The standout feature of this target is a tyrosine on a helix that also carries two neighbouring phenylalanines. Its ring can lie against a binder's greasy side chains, while its hydroxyl can hydrogen-bond with a polar one. The target is a DUF5678 domain-containing protein from Adhaeribacter, and the sequence used here may be only one domain of it.

Target sequence: MYDIEKDFVFFLENENNLKREYKDQYILIREQKVIEGFDSFFAAYKKGLELFAQDKLCIQHCDPRKKLSWINR

The binder is a nanobody, numbered sequentially along the chain shown rather than by an antibody scheme.

Starting binder sequence: QVKLQESGGGLVQPGGSLRLSCASSVPITRFSLMGWYRQAPGKQRELVAGIDRGGSTDYADSVKGRFTISRDDAKNTVFLQMNSLTTEDTAVYYCNAARRLGFEYTPYWGQGTQVTVSS

Here is the predicted structure of the unmutated complex.
């Protein structure tokens, strides 16, 4: 069973680096790895459906002005 | 208990038009993205068109200028207007919606509606 919480933890632990590398992009995360960065949510979702059609998807916006935490996920 | 129901498919001659509807059992404002995918026999399912909550749209290159996606939040329905149809558009068309819960996106699929373009 896919444990999407581990991918959220992965993002939080790497947030500064990911936001620098994928600035303003949407990243599709799976198994604690970035699959790909995209310029739009739509592109990330499309790739997620292509790879994991029936499953929950972890997609994070690398917004340099917003800092996530366990409280404000 | 999200349920998506497509309608409006059928048989149409080349050059004709059809309008597909996708009715949602819940308000469509709950979805961050809705769209249409299609699958022809023996082929992989492909994106046709998508629309986000703010009304921004995206289209597959093969349908740009011919198809229009739209939404009516009051009716909980997303539409696909298909004009200038060709035999290449023959497929089952599926409605898809993405529900966001925090960082997590859950896809929902309709059962599909057949579109057949034939002389």

The tyrosine is the target's Tyr45, beside Phe41 and Phe42. Near it lie the helix residues Ile4, Glu5, Phe8, Lys46 and Leu49, the strand from Leu57 to Gln60, and loop residues including Asp55, Lys56 and Arg73. In the starting design, the binder's Leu33 (CDR1) touches all three aromatics, and Asn96 (CDR3) hydrogen-bonds to Tyr45. Further along CDR3, Phe103, Glu104 and Tyr105 reach the first helix and the strand.

Structures and outcomes alike are computed, not measured: the effects given here are a structural model's likely but untested predictions. Each variant is compared with the template, meaning the best design so far.

### Variant 1: I51R

The mutation I51R replaces a greasy CDR2 residue of the binder with a long, positively charged one. It is expected to help, and the variant becomes the template. Ile51 has no lasting contact with the target, and Arg51 gains only a marginal one with the target's Phe42. That is little to go on, so the contacts do not really explain the gain.

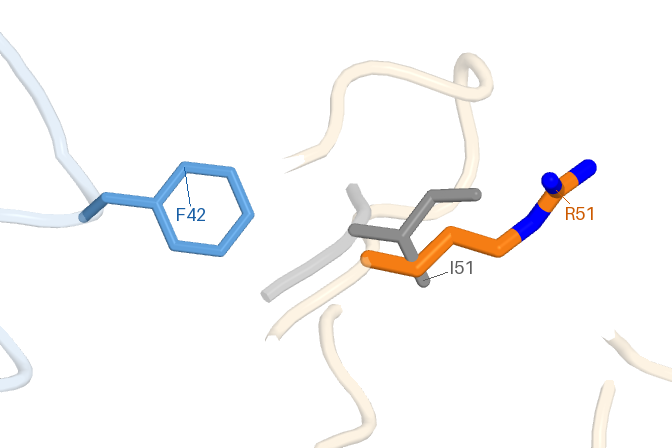
Close-up of I51R, with the old side chain in gray, the new one in orange and the target's Phe42 in blue. These views use one predicted model apiece and draw its polar contacts as dashes; only those that persist from model to model count as bonds in the text.

### Variant 2: L33M and F103G

Two mutations come together: L33M in the binder's CDR1 and F103G in its CDR3. The pair is predicted to improve binding, and both carry forward into the template. Met33 keeps Leu33's contacts with the target's Phe41, Phe42 and Tyr45. Phe103 touches Ile4, Phe8, Cys58, Gln60 and Arg73. Gly103 gives all of these up, keeping only a backbone-to-backbone hydrogen bond with Ile59. The binder's Asp52 also loosens its hold on Phe42. On contacts alone this looks like a loss, so the gain is unexplained, and neither mutation can be credited separately.

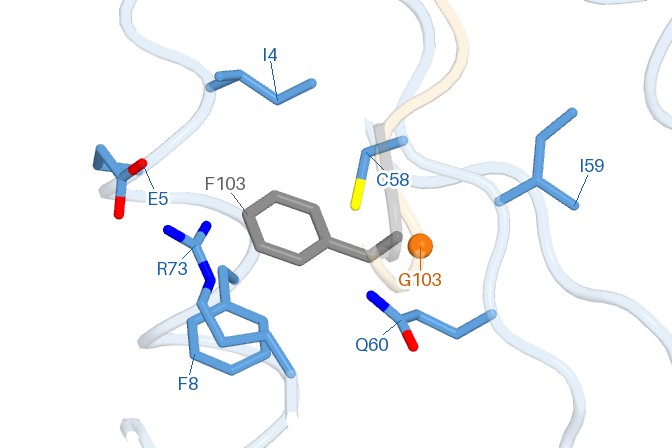
Close-up of F103G with the target's Ile4, Glu5, Phe8, Cys58, Ile59, Gln60 and Arg73.

### Variant 3: S32H and D52N

Here S32H (CDR1) is paired with D52N (CDR2). Together they are predicted to diminish binding, so the template stays as it was. Ser32 has no lasting contact with the target, whereas His32 lies against Phe41. Asn52 settles on Phe42, which Asp52 only grazes. Both positions gain contact, yet the prediction falls. One possible reason is the loss of Asp52's negative charge, but the pairing leaves that open.

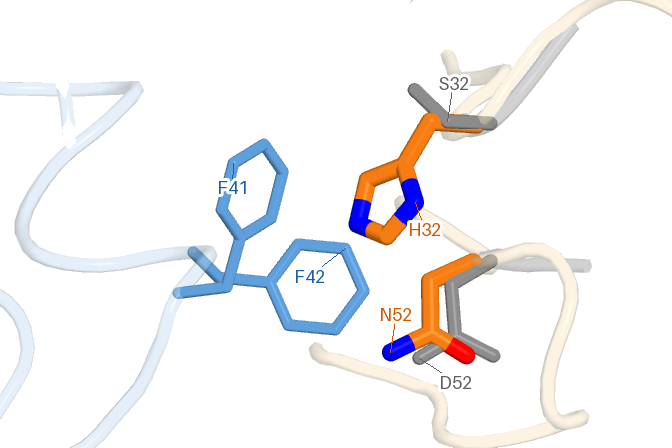
Close-up of S32H and D52N with the target's Phe41 and Phe42.

### Variant 4: G50P and P107A

G50P stiffens a CDR2 position, and P107A trims a proline near the end of CDR3. The pair is expected to hurt, and the template is unchanged. Pro50 gains contact with the target's Phe42, as does the binder's Asp52. At the other site, Pro107 rests on Leu49 and Asp55, while Ala107 has only slight contact with Tyr45 and Leu49. The smaller side chain probably covers less of the target here, though G50P may share the blame.

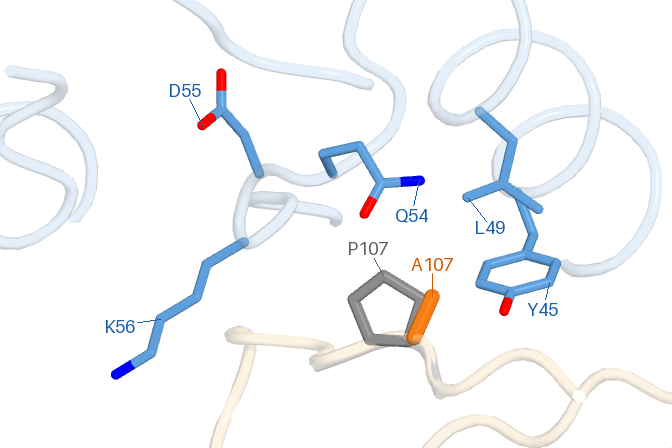
Close-up of P107A with the target's Tyr45, Leu49, Gln54, Asp55 and Lys56.

### Variant 5: S56D and N96L

S56D adds a negative charge in CDR2, and N96L swaps a polar CDR3 residue for a greasy one. Binding is predicted to be severely impaired, and the template stands. Ser56 only skims the target's Phe42, but Asn96 both touches Tyr45 and hydrogen-bonds to it. The model finds no reliable placement for the changed binder, so there are no new contacts to read. Leucine cannot replace asparagine's side-chain hydrogen bond, a likely part of the problem, although S56D is not ruled out.

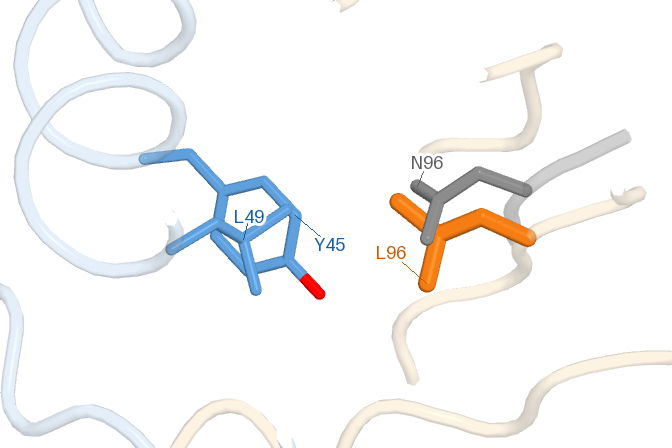
Close-up of N96L with the target's Tyr45 and Leu49.

### Variant 6: D52I and G102Q

D52I makes a CDR2 position greasy, while G102Q gives a CDR3 glycine a polar side chain. The combination is predicted to diminish binding greatly, so neither mutation is kept. Ile52 lies against the target's Phe41, where Asp52 grazes Phe42. Gln102 reaches Phe8 and Arg73, and its backbone hydrogen-bonds to Gln60. The binder's Leu47 gains Phe42, and Glu104 no longer sits close to the like-charged Glu5. Nothing in these contacts accounts for so large a drop.

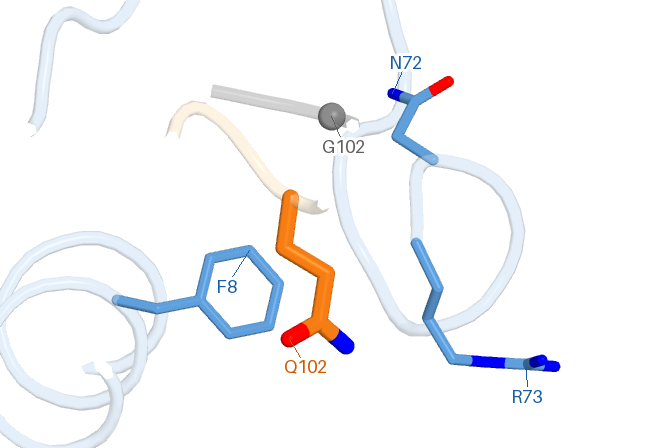
Close-up of G102Q with the target's Phe8, Asn72 and Arg73.

### Variant 7: M33L and P107F

M33L returns the CDR1 position to its starting leucine, and P107F places a large aromatic ring late in CDR3. The pair is expected to hurt badly, leaving the template as it is. Met33 touches the target's Phe41, Phe42 and Tyr45, and Pro107 touches Leu49 and Asp55. With both replaced, no trustworthy bound arrangement emerges. Phenylalanine's extra bulk may be hard to fit at position 107, but the variant does not separate the two effects.

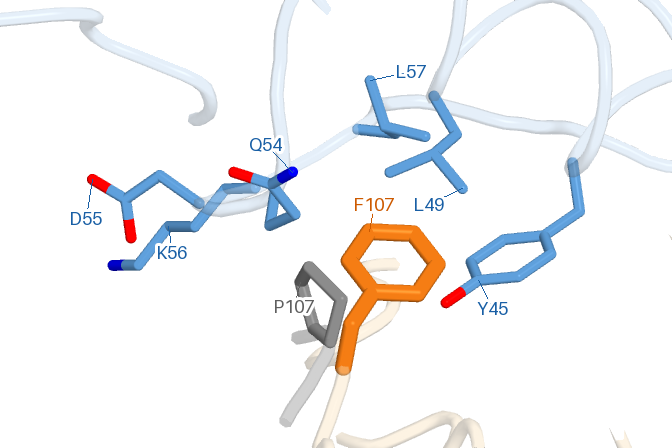
Close-up of P107F with the target's Tyr45, Leu49, Gln54, Asp55, Lys56 and Leu57.

### Variant 8: D58E and Y105P

D58E lengthens an acidic CDR2 side chain, and Y105P removes an aromatic one from CDR3. This pair is predicted to impair binding severely, and the template does not move. Asp58 touches the target's Phe42 and forms a salt bridge with Lys46. Tyr105 covers Phe41 and Ile59, and its backbone hydrogen-bonds with that of Leu57. The model cannot place the changed binder with confidence. Proline has no backbone NH to donate and no aromatic ring, so Y105P is a plausible cause, though not an isolated one.

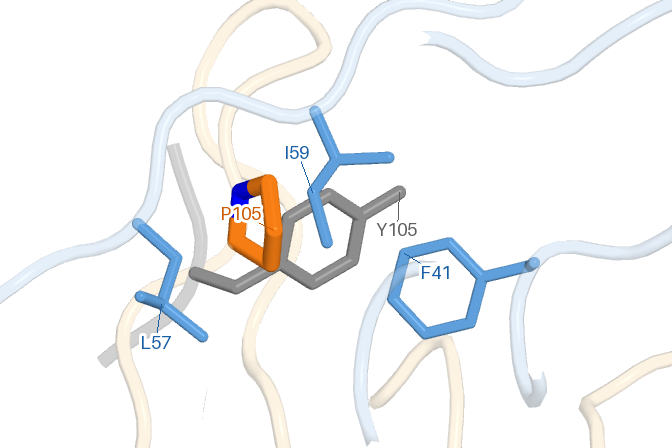
Close-up of Y105P with the target's Phe41, Leu57 and Ile59.

### Variant 9: G102D

G102D, a single mutation, puts an acidic side chain on a CDR3 glycine. It is predicted to diminish binding, so Gly102 remains in the template. Gly102 merely brushes the target's Arg73. Asp102 forms a salt bridge with that arginine, touches Phe8 and makes a backbone hydrogen bond to Gln60, while the binder's Glu104 moves out of range of the like-charged Glu5. Every listed change looks favorable, so the contacts do not explain the decline.

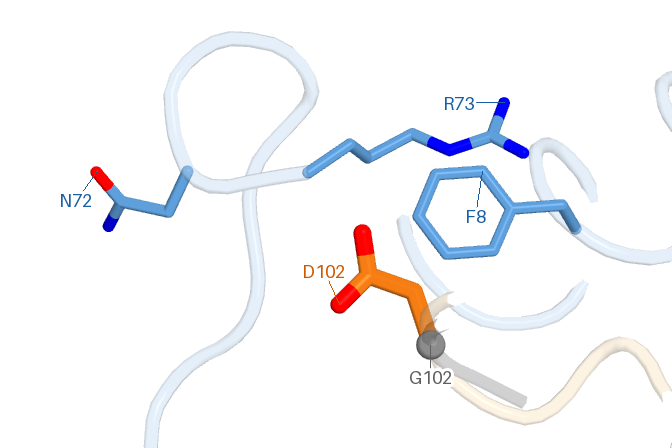
Close-up of G102D with the target's Phe8, Asn72 and Arg73.

### Variant 10: E104K and Y105F

E104K reverses a charge in CDR3, and Y105F strips the hydroxyl from the neighbouring tyrosine. Together they are expected to hurt, and the template is retained. Glu104 touches the target's Ile4 and Lys56, forming a salt bridge with Lys56 but sitting near the like-charged Glu5. Lys104 pairs with Glu5 instead, touches Ile4 and Phe8, and gives up Lys56. Phe105 keeps all of Tyr105's listed contacts. One salt bridge is traded for another, which may bring no net benefit, but the contacts do not settle which mutation does the harm.

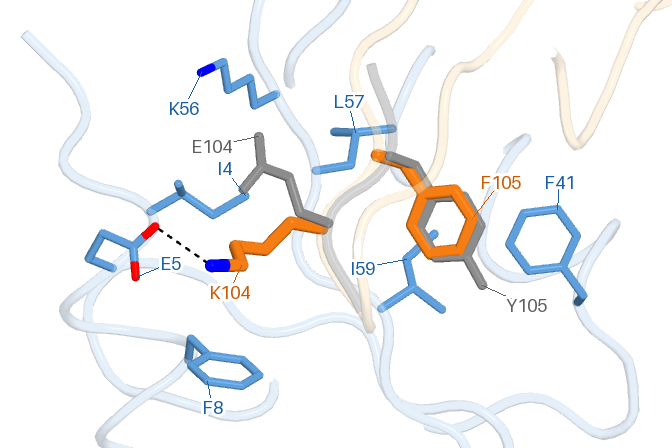
Close-up of E104K and Y105F with the target's Ile4, Glu5, Phe8, Phe41, Lys56, Leu57 and Ile59.

### Variant 11: A98L and R99L

A98L and R99L set two leucines side by side in CDR3. The variant is predicted to impair binding severely, and the template keeps Ala98 and Arg99. Ala98 rests on the target's Tyr45; Leu98 stays there and adds Phe41. Position 99 has no lasting contact before or after, and the binder's Tyr37 gains Tyr45. More greasy contact thus accompanies a much poorer prediction. Leucine may be too bulky at 98, but R99L also removes a charge, so the cause stays unclear.

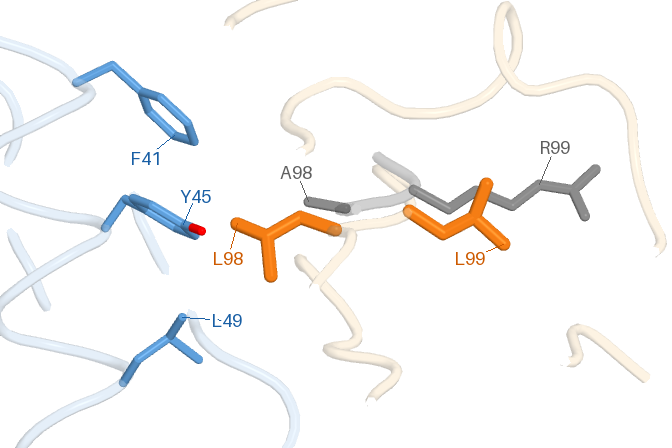
Close-up of A98L and R99L with the target's Phe41, Tyr45 and Leu49.

### Variant 12: N96I

N96I stands alone, replacing the CDR3 asparagine with a greasy, branched side chain. Binding is predicted to drop sharply, and Asn96 stays in the template. Asn96 hydrogen-bonds to the target's Tyr45 and lies against it; with Ile96, the model gives no dependable pose. Isoleucine's side chain cannot hydrogen-bond, which probably matters beside a tyrosine hydroxyl. Because nothing else changes, the predicted loss belongs to this position.

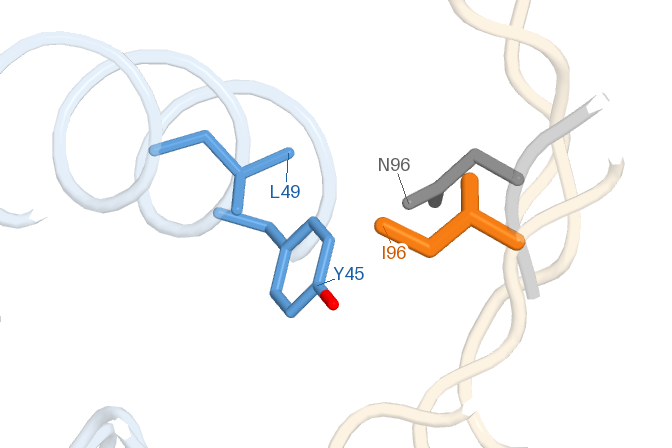
Close-up of N96I with the target's Tyr45 and Leu49.

### Variant 13: D52Y and D58N

D52Y and D58N both remove a negative charge from CDR2, the first adding an aromatic ring. The pair is expected to hurt greatly, so both aspartates stay in the template. Tyr52 covers the target's Phe41 and Phe42. Asn58 still touches Phe42 but loses the salt bridge with Lys46, and the binder's Leu47 lets go of Lys46 too. Elsewhere, Glu104 gains a salt bridge with Arg73. Neutral asparagine cannot replace aspartate's charge pairing, a likely contributor, though D52Y is not cleared.

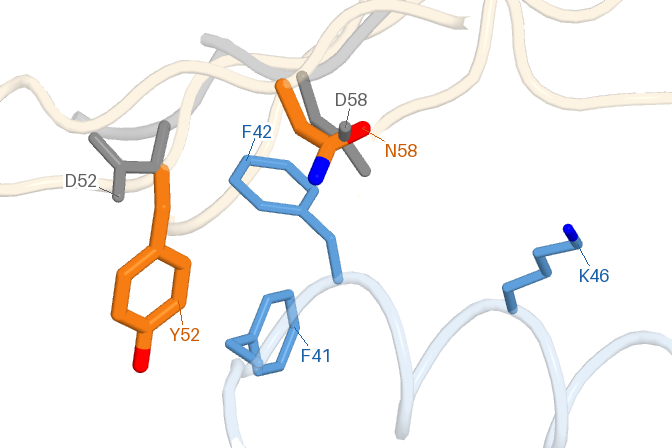
Close-up of D52Y and D58N with the target's Phe41, Phe42 and Lys46.

### Variant 14: S32H and E104F

S32H returns, now alongside E104F, which exchanges an acidic CDR3 side chain for an aromatic one. This pair is predicted to boost binding, and both mutations enter the template. His32 again lies against the target's Phe41. Glu104 gives up its salt bridge with Lys56 and its uneasy closeness to Glu5, and Phe104 instead covers Ile4, Glu5, Phe8 and Cys58. The binder's Arg100 gains a hydrogen bond to Gln60, and Gly103's backbone bond shifts from Ile59 to Gln60. A greasy ring plausibly suits Ile4 and Phe8 better than a charge does, but S32H may also contribute.

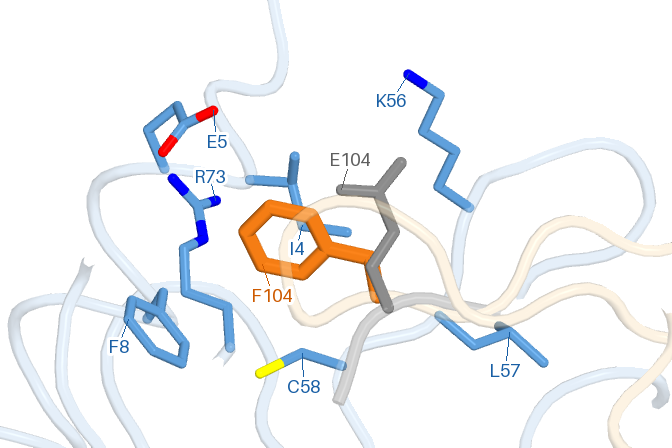
Close-up of E104F with the target's Ile4, Glu5, Phe8, Lys56, Leu57, Cys58 and Arg73.

### Variant 15: G103F

G103F, by itself, brings back the starting phenylalanine in CDR3, now next to Phe104. It is predicted to impair binding severely, so the template keeps Gly103. Phe103 gains the target's Phe8 and Arg73 and retains the backbone hydrogen bond to Gln60, while the binder's Pro107 picks up Asp55. Two polar links vanish elsewhere: Asp58 with Lys46, and Arg100 with Gln60. Their loss may outweigh the added greasy contact.

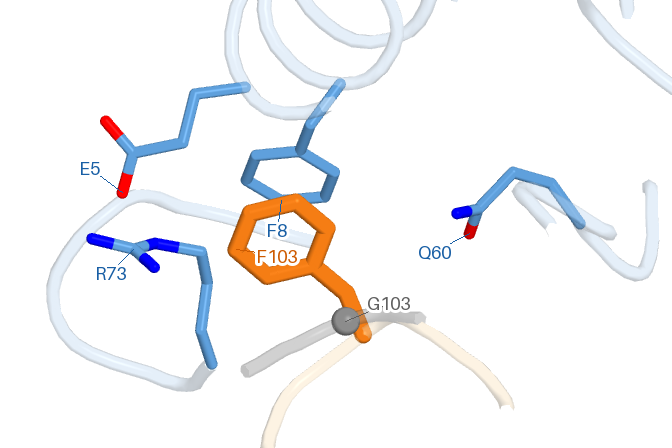
Close-up of G103F with the target's Glu5, Phe8, Gln60 and Arg73.

### Variant 16: G103R

G103R tests the same glycine with a long, positively charged side chain. Again the mutation is expected to hurt badly, and the template is unchanged. Arg103 forms a salt bridge with the target's Glu5, touches Phe8, and hydrogen-bonds to the backbone of Trp70, but it also sits near the like-charged Arg73. Its own backbone still bonds to Gln60. The binder's Pro107 gains Asp55, and Trp109 hydrogen-bonds to the backbone of Ala53. The Asp58–Lys46 and Arg100–Gln60 links disappear, as they do with G103F, and that shared loss may be what counts.

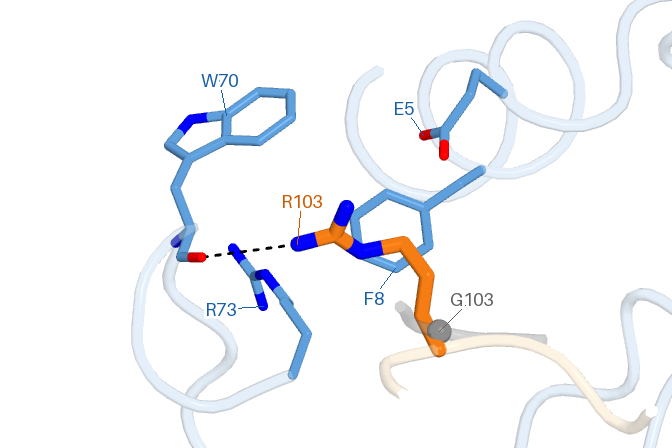
Close-up of G103R with the target's Glu5, Phe8, Trp70 and Arg73.

### Variant 17: A97I and R100P

A97I enlarges a small CDR3 residue, and R100P replaces a charged one with proline. Together they are predicted to diminish binding strongly, and the template retains Ala97 and Arg100. Position 97 has just a glancing contact with the target's Tyr45 either way. Arg100 hydrogen-bonds to Gln60 and to the backbone of Arg73, whereas Pro100 has no lasting contact. Gly103 regains its backbone bond with Ile59. Proline's side chain cannot hydrogen-bond, which probably explains part of the drop, though A97I is not excluded.

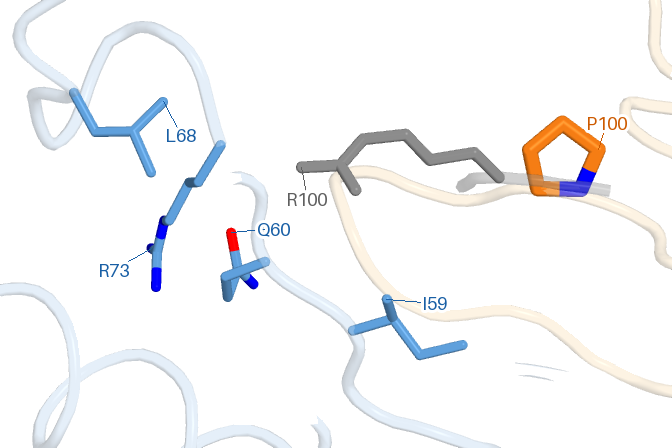
Close-up of R100P with the target's Ile59, Gln60, Leu68 and Arg73.

### Variant 18: G103R and F104L

G103R reappears, this time with F104L, which trades an aromatic ring for a smaller greasy side chain. The pair is predicted to impair binding, though less drastically than G103R alone, and the template is kept. Arg103 touches the target's Phe8 and keeps its backbone bond to Gln60. Leu104 holds Ile4 and Cys58 but loses Glu5 and Phe8. The binder's Pro107 gains Gln54, while the Asp58–Lys46 and Arg100–Gln60 links are lost once more. Leucine's lack of a ring may explain its narrower reach, but its separate effect on binding is unknown.

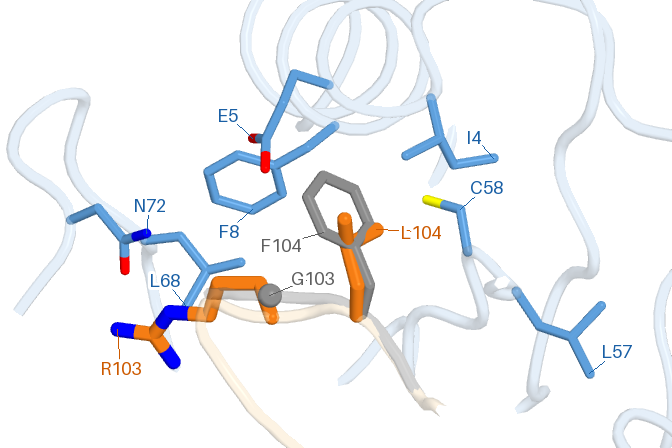
Close-up of G103R and F104L with the target's Ile4, Glu5, Phe8, Leu57, Cys58, Leu68 and Asn72.

### The best design

The overall best is the template set by S32H and E104F, which also carries I51R, L33M and F103G. Its binding is predicted to be far better than the starting design's, and the model is confident of its interface. Whether it binds in reality is unknown.

Best binder sequence: QVKLQESGGGLVQPGGSLRLSCASSVPITRFHMMGWYRQAPGKQRELVAGRDRGGSTDYADSVKGRFTISRDDAKNTVFLQMNSLTTEDTAVYYCNAARRLGGFYTPYWGQGTQVTVSS

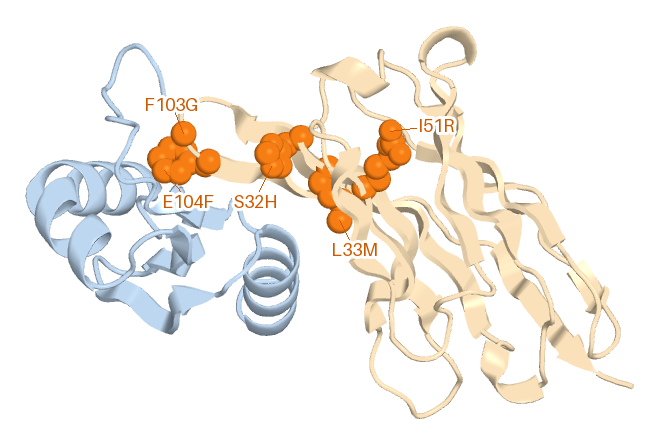
The whole final complex, with the target in pale blue, the binder in pale orange, and side chains that differ from the start shown as orange spheres.

### What this target wants from a binder

The predictions favor a polar side chain that can hydrogen-bond to the target's Tyr45. Asn96 fills that role, and the greasy replacements do badly, including isoleucine on its own. Around it, Met33 covers the three helix aromatics and small Ala98 rests on Tyr45, though neither has been tested alone.

At the helix edge, they favor an acid at position 58 to pair with Lys46. Both replacements there coincide with large losses, but each comes with a second mutation. Arg100, which bonds to Gln60 and the backbone of Arg73, also looks worth keeping, with the same caution.

Against Ile4 and Phe8, an aromatic side chain at position 104 is favored over glutamate, with S32H possibly sharing the credit. Lysine and leucine fare worse there, again in pairs. Tyr105 is best left as an aromatic that covers Phe41 and Ile59, and Pro107 best left alone.

The clearest thing to avoid is a side chain at position 103 once Phe104 is in place: phenylalanine and arginine each hurt badly alone. Gly102 also seems best kept, since aspartate hurts by itself and glutamine does so in a pair. The broader lesson is that new contacts are no guarantee of a better prediction; several variants gain them and still fall behind.